The target is a type II toxin-antitoxin system RelE/ParE family toxin from Enterococcaceae.

Target sequence: MKYRVQLTHELMWDLTELSDYLVINFSETLSMKVLSELFDIFDSLAEFPYSGKDASFLMFTFEGYMYLPLKKNVVFYTINEEKKAVTLLRLFSVNEDPMQKFKEYLE

Starting nanobody, numbered sequentially along the chain: EVQLVESGGGLVKPGGSLRLSCAASGFIFSLSDMAWFRQAPGKEREFVSAIYVTGITRYARSVKGRFTISRDNAKNSLYLQMNSLRAEDTAVYYCAADNSELTPWRGDDYKYWGQGTLVTVSS

Computed backbone of the complex, before any changes:
Amino acid sequence: MKYRVQLTHELMWDLTELSDYLVINFSETLSMKVLSELFDIFDSLAEFPYSGKDASFLMFTFEGYMYLPLKKNVVFYTINEEKKAVTLLRLFSVNEDPMQKFKEYLE
Amino acid sequence: EVQLVESGGGLVKPGGSLRLSCAASGFIFSLSDMAWFRQAPGKEREFVSAIYVTGITRYARSVKGRFTISRDNAKNSLYLQMNSLRAEDTAVYYCAADNSELTPWRGDDYKYWGQGTLVTVSS
């Protein structure tokens, strides 16, 4: 059974910011490759929504959230079992403070 | 009243090209995520391509490199340039739009839909 995958507008802006950063500092080719790999990961959550980790392990206040620890980024998301939906919330660089950034997003 | 009206479908030989258009009205086009879907006879509707408010584009693997989605916010119009067409591209093509806070990702959970335009790829 496949879950619906949907993105918040904040996540979409995070992706735009990442793309702009990669184009400016590296190349359009690298940006397209990185985003393509991220899109493949998002697509996989439709079939394997629990492939991420329980975010409550990072901070108690993150109970009910999931995260994907990727090579250069962290993606936070939720799973709604009643609606069979996965909602991608935010993407941060590992070089930022992802836990502090997500804490501020939730407040 | 929201309306999405597709045009540009027709009969084309394998290897040919078509350009689909979708004229939109009744909502703020520039603030909406837009997508193309298609439905072949006897099959479920499937995602083809999307273009988001952010400018990010997305393509189904089966069309990537052959199809190009674009939008013209000044004309409230969405386009799909289809090149290197194949028999398996034969389907009714639908324009879809969503202006909610959530961006649908490859699902058919878009809020607004057009009536479709038929593309037939045949010798």

Every structure and binding outcome here is a computational prediction, not a measurement.

## Candidate 1

Q: Should we expect tighter or looser binding after the nanobody edits T57I+T103Y?

A: Much looser. In CDR3, Y103 keeps threonine's backbone hydrogen bond with target L7 and adds contacts with target T8 and H9, while binder position 57 still only grazes target F39. Other contacts disappear, including the bond from binder S100 to target H9. Tyrosine may be too bulky here, but the two edits cannot be separated.

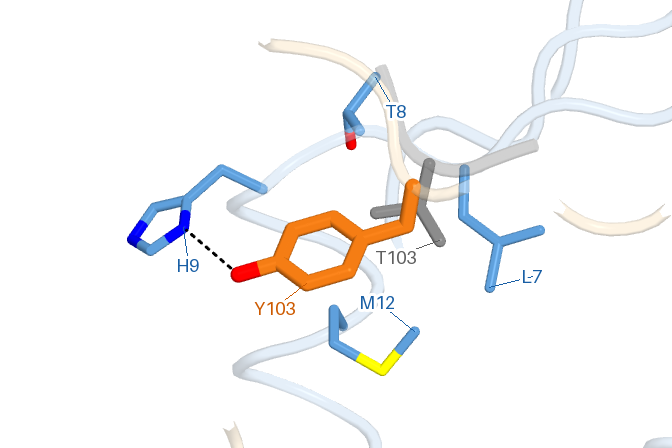
T103Y beside target L7, T8, H9 and M12, with the old side chain gray, the new one orange and target residues blue. The close-ups each come from a single predicted structure, whose polar contacts are dashed; the text goes by what most predictions agree on, which may be fewer bonds.

## Candidate 2

Q: Is complex formation predicted to be favoured or disfavoured by R58F?

A: Strongly disfavoured. R58, in CDR2, lies against target F39 and forms a salt bridge with target D43. With phenylalanine, the nanobody cannot be placed reliably, suggesting that a rigid ring is a poor substitute for arginine's long, flexible side chain.

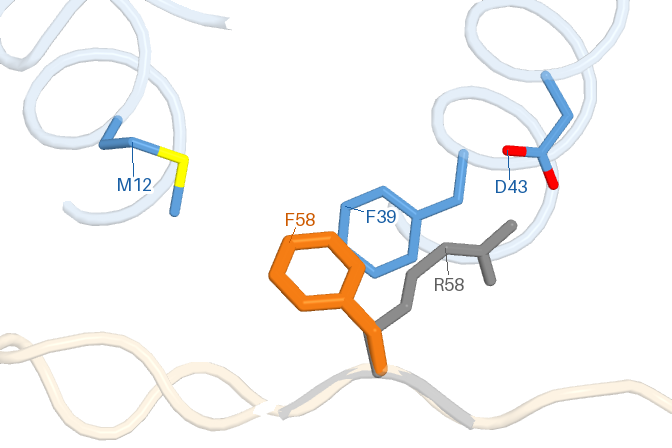
R58F laid onto the earlier design's pose, near target M12, F39 and D43.

## Candidate 3

Q: True or false: compared with the best design so far, T54G changes predicted binding very little.

A: True. Binder T54 rests on target M12 and W13, whereas glycine only brushes target T16. Elsewhere, binder R106 loses its salt bridge to target D43, and framework K64 gains a hydrogen bond to target S36. These changes may be minor or may cancel. The starting design stays.

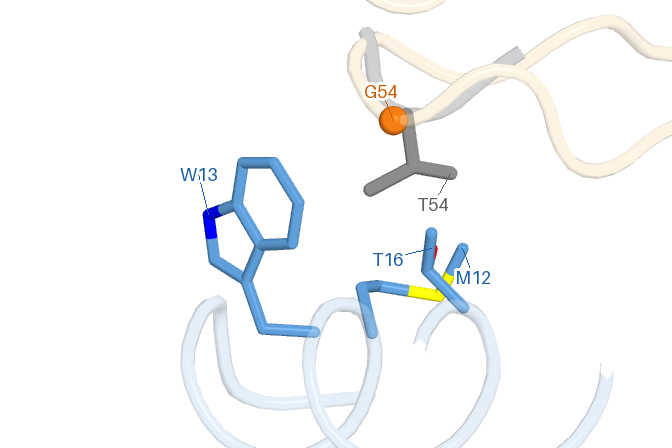
T54G with target M12, W13 and T16.

## Candidate 4

Q: Tighter or looser predicted binding after Y52V+W105F?

A: Far looser. Binder Y52 covers target M12, while binder W105 sits among target V5, L7, F39 and F42 and hydrogen-bonds to D43. Shrinking both leaves no dependable model of the complex, so neither edit can be blamed alone.

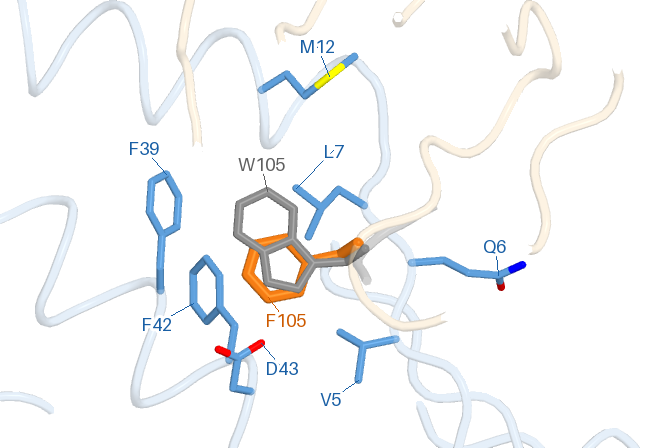
W105F among target V5, L7, F39, F42 and D43.

## Candidate 5

Q: Does R58Y+L102E favour or disfavour the modelled complex?

A: It heavily disfavours it. The edits remove the arginine beside target F39 and D43, and put a charge where binder L102 lies across target Q6 and T8. Burying glutamate is generally costly, which may contribute, but the new contacts are too uncertain to read.

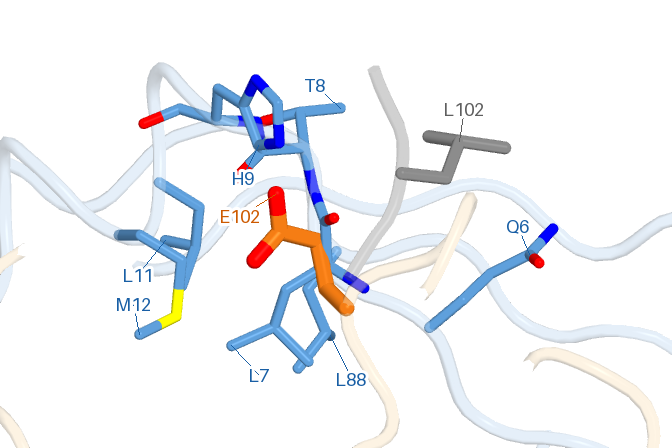
L102E overlaid on the earlier design's pose, near target Q6, L7, T8 and H9.

## Candidate 6

Q: True or false: R58L makes little difference to computed binding.

A: False; it deteriorates sharply. Leucine could in principle cover target F39, but it lacks arginine's reach and the charged tip that meets target D43. No convincing arrangement emerges, suggesting that hydrophobicity alone is insufficient here.

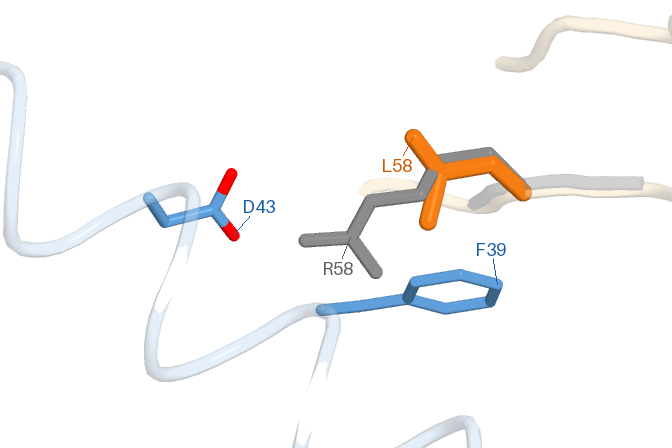
R58L placed on the earlier design's pose, beside target F39 and D43.

## Candidate 7

Q: Is binding expected to tighten or loosen with E101L+L102T?

A: To loosen. Binder position 101 still has a backbone hydrogen bond to target H9. At binder position 102, threonine gives up leucine's packing against target Q6 and T8 and merely skims L7 and H9. That lost coverage is a plausible cause, though neither edit is isolated.

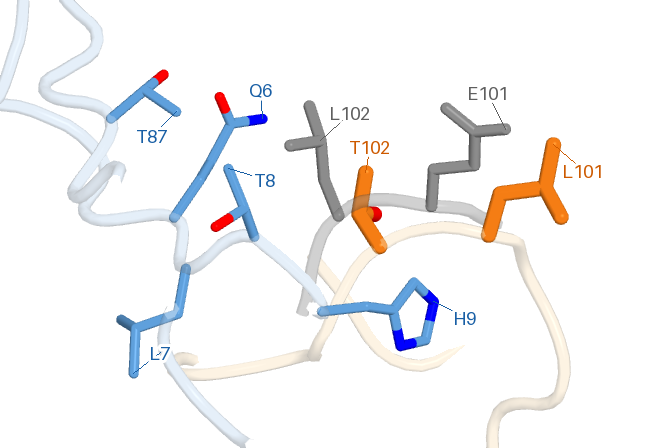
E101L+L102T with target Q6, L7, T8, H9 and T87.

## Candidate 8

Q: Is predicted complex formation favoured or disfavoured by I56Y?

A: Greatly disfavoured. I56, in CDR2, nestles among the target's helical residues M12, L15 and F39. The tyrosine variant has no trustworthy placement, perhaps because this hydrophobic patch cannot accommodate a longer side chain with a polar tip.

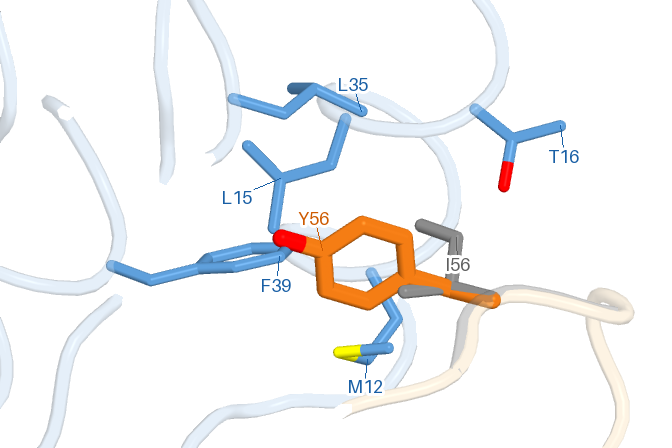
I56Y laid onto the earlier design's pose, among target M12, L15, T16, L35 and F39.

## Candidate 9

Q: True or false: P104F leaves predicted binding almost unchanged.

A: False; it becomes much weaker. Binder P104 hardly reaches target V5, and the variant's position is uncertain, so contacts do not explain the loss. Proline may hold CDR3 in shape, since both its neighbours form backbone hydrogen bonds with the target's strand.

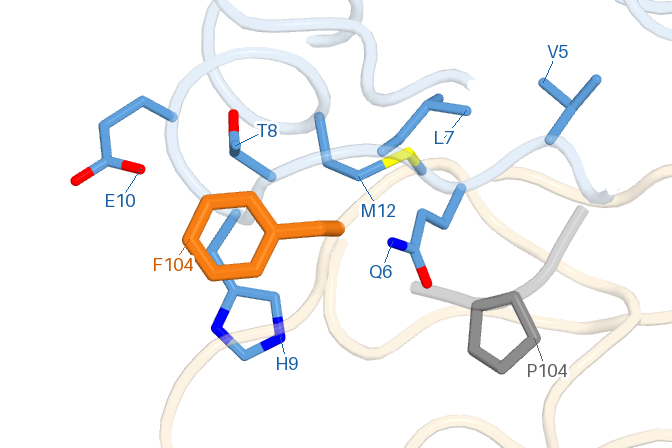
P104F overlaid on the earlier design's pose, near target V5, Q6, L7 and T8.

## Candidate 10

Q: Tighter or looser modelled binding after L102Y?

A: Tighter. Tyrosine keeps leucine's contacts with target Q6 and T8 and extends to L7 and T87. Binder R61 also gains a salt bridge with target D40. The broad ring probably covers this strand surface more fully, and its hydroxyl suits polar surroundings. L102Y is carried forward in the best design so far.

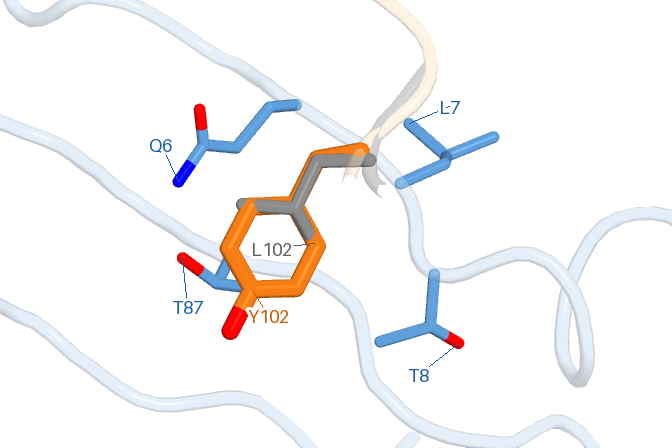
L102Y with target Q6, L7, T8 and T87.

## Candidate 11

Q: Should we expect R58K+D109E to favour or disfavour the complex?

A: To disfavour it severely. Before the edits, binder R58 contacts target F39 and D43, and binder D109 lies against target R4. Both charges are preserved, yet no reliable complex results. Side-chain length or shape apparently matters at one or both positions.

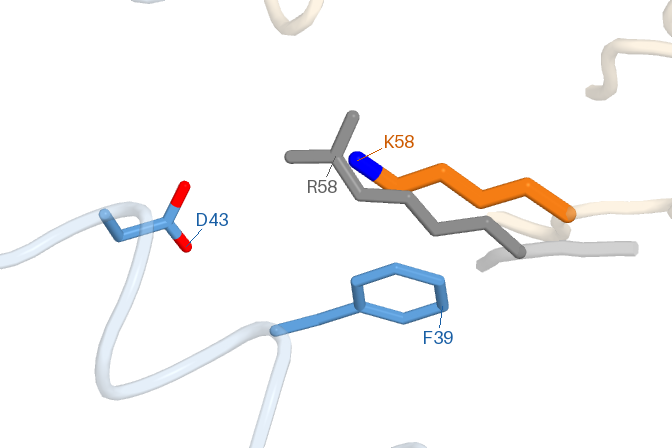
R58K beside target F39 and D43.

## Candidate 12

Q: True or false: against the best design so far, W105L+R106N barely alters computed binding.

A: False; it improves. Binder L105 retains tryptophan's backbone bond with target V5 and its packing against V5, L7, F39 and F42. Binder R106 sat near the like-charged target K2, whereas neutral N106 hydrogen-bonds to the backbone of target Y3 and V5.

Less repulsion and firmer attachment to the strand may outweigh the lost bonds to target D43, including binder R58's salt bridge. The gain belongs to the pair, and both edits are kept.

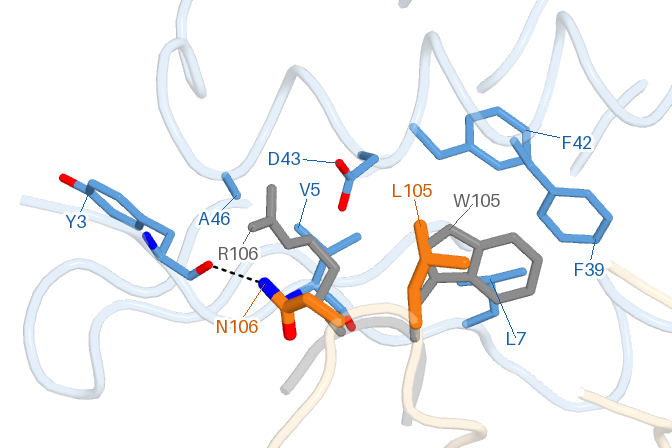
W105L+R106N with target Y3, V5, L7, F39, F42 and D43.

## Candidate 13

Q: Does predicted binding tighten or loosen after Y52E+Y102K?

A: It loosens greatly. Charged side chains replace two rings, one on target M12 and the other across target Q6, L7, T8 and T87. The nanobody no longer settles into a credible position, plausibly because packing is lost at either site or both.

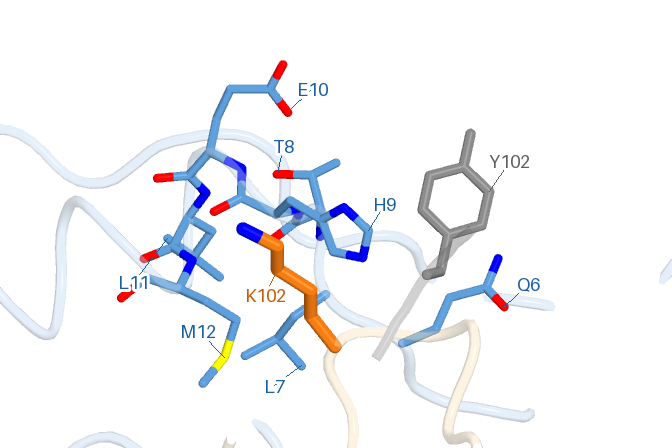
Y102K placed on the earlier design's pose, near target Q6, L7, T8 and H9.

## Candidate 14

Q: Is the modelled complex favoured or disfavoured by S100D+E101D?

A: Disfavoured. Binder position 100 still just grazes target H9, and position 101 keeps its backbone hydrogen bond to that histidine. The contacts do not explain the decline, though the extra negative charge might unsettle the loop.

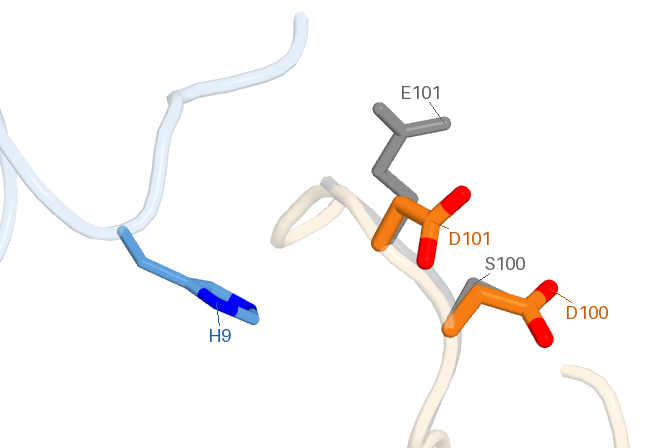
S100D+E101D beside target H9.

## Candidate 15

Q: True or false: E101L+N106D has little effect on expected binding.

A: False; it deteriorates steeply. Binder L101 preserves the backbone bond to target H9, but binder D106 makes no lasting target contact. Aspartate lacks asparagine's side-chain hydrogen-bond donor, which could explain the lost bonds to target Y3 and V5. E101L may also contribute, since both candidates containing it fare worse.

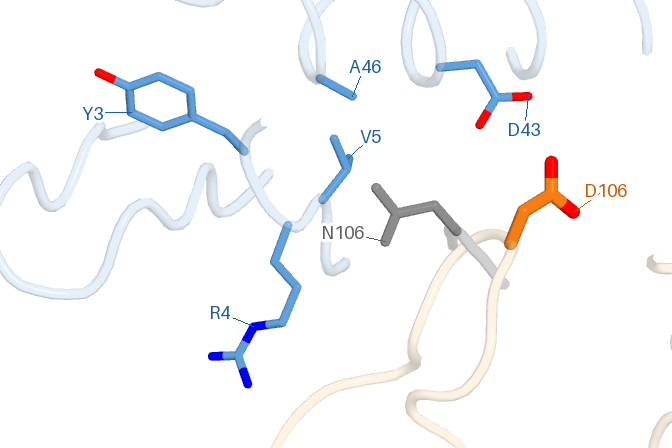
N106D with target Y3, R4, V5, D43 and A46.

## Candidate 16

Q: Tighter or looser predicted binding when R58L is made in the best design so far?

A: Much looser again. Binder R58 no longer has a salt bridge to lose, and leucine still touches target F39, yet binder N106 loses its bond to target Y3. The salt bridge alone therefore cannot explain the preference for arginine, which may help seat the nanobody as a whole.

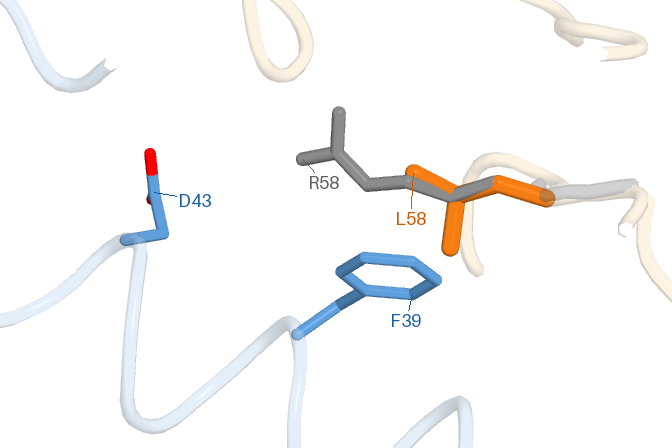
R58L with target F39 and D43.

## Candidate 17

Q: Is complex formation computed to be favoured or disfavoured by T103I?

A: Favoured. Isoleucine keeps the backbone bond with target L7 and the contact with M12, and adds packing against L7 and H9. Nearby, binder I56 trades target L15 for M12, and binder Y102 loses contact with target L7. Branched like threonine but nonpolar, isoleucine probably better matches this largely hydrophobic spot. The edit is kept.

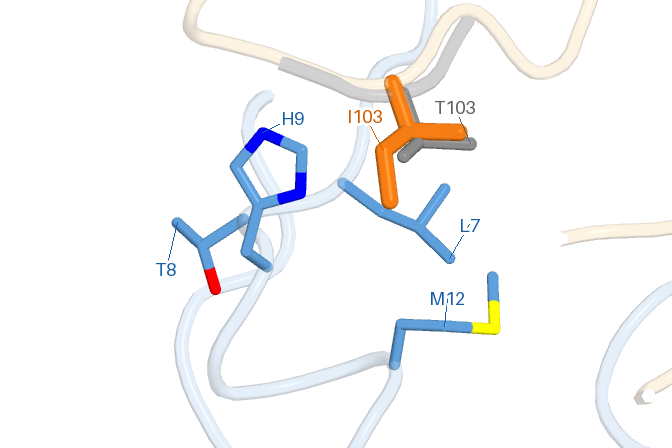
T103I with target L7, T8, H9 and M12.

## What the target wants

The best design overall carries L102Y+T103I+W105L+R106N and is predicted to bind far better than the start, with a confidently modelled interface.

Final sequence: EVQLVESGGGLVKPGGSLRLSCAASGFIFSLSDMAWFRQAPGKEREFVSAIYVTGITRYARSVKGRFTISRDNAKNSLYLQMNSLRAEDTAVYYCAADNSEYIPLNGDDYKYWGQGTLVTVSS

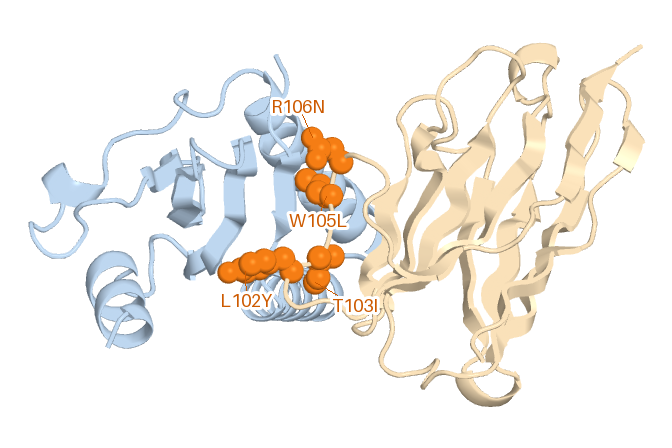
The final complex, with the target pale blue, the binder pale orange and side chains that differ from the start as orange spheres.

The predictions favour a CDR3 that runs along the target's strand, with binder positions 103 and 105 making backbone bonds to target L7 and V5. They prefer a broad aromatic ring at 102, a branched hydrophobic residue at 103 and proline at 104. Leucine at 105 and asparagine at 106 are favoured together, the first covering target F39 and F42 and the second bonding to the target's backbone. Binder D109 supplies a negative partner for target R4.

In CDR2, the favoured design keeps Y52, a compact hydrophobic I56 and, specifically, arginine at 58 against the target's helices, while position 54 tolerates glycine. The predictions argue against replacing binder R58 or putting large rings at 56 or 104. More tentatively, because the evidence comes from paired edits, they discourage tyrosine at 103, small or charged residues at 52 and 102, and aspartate at 106.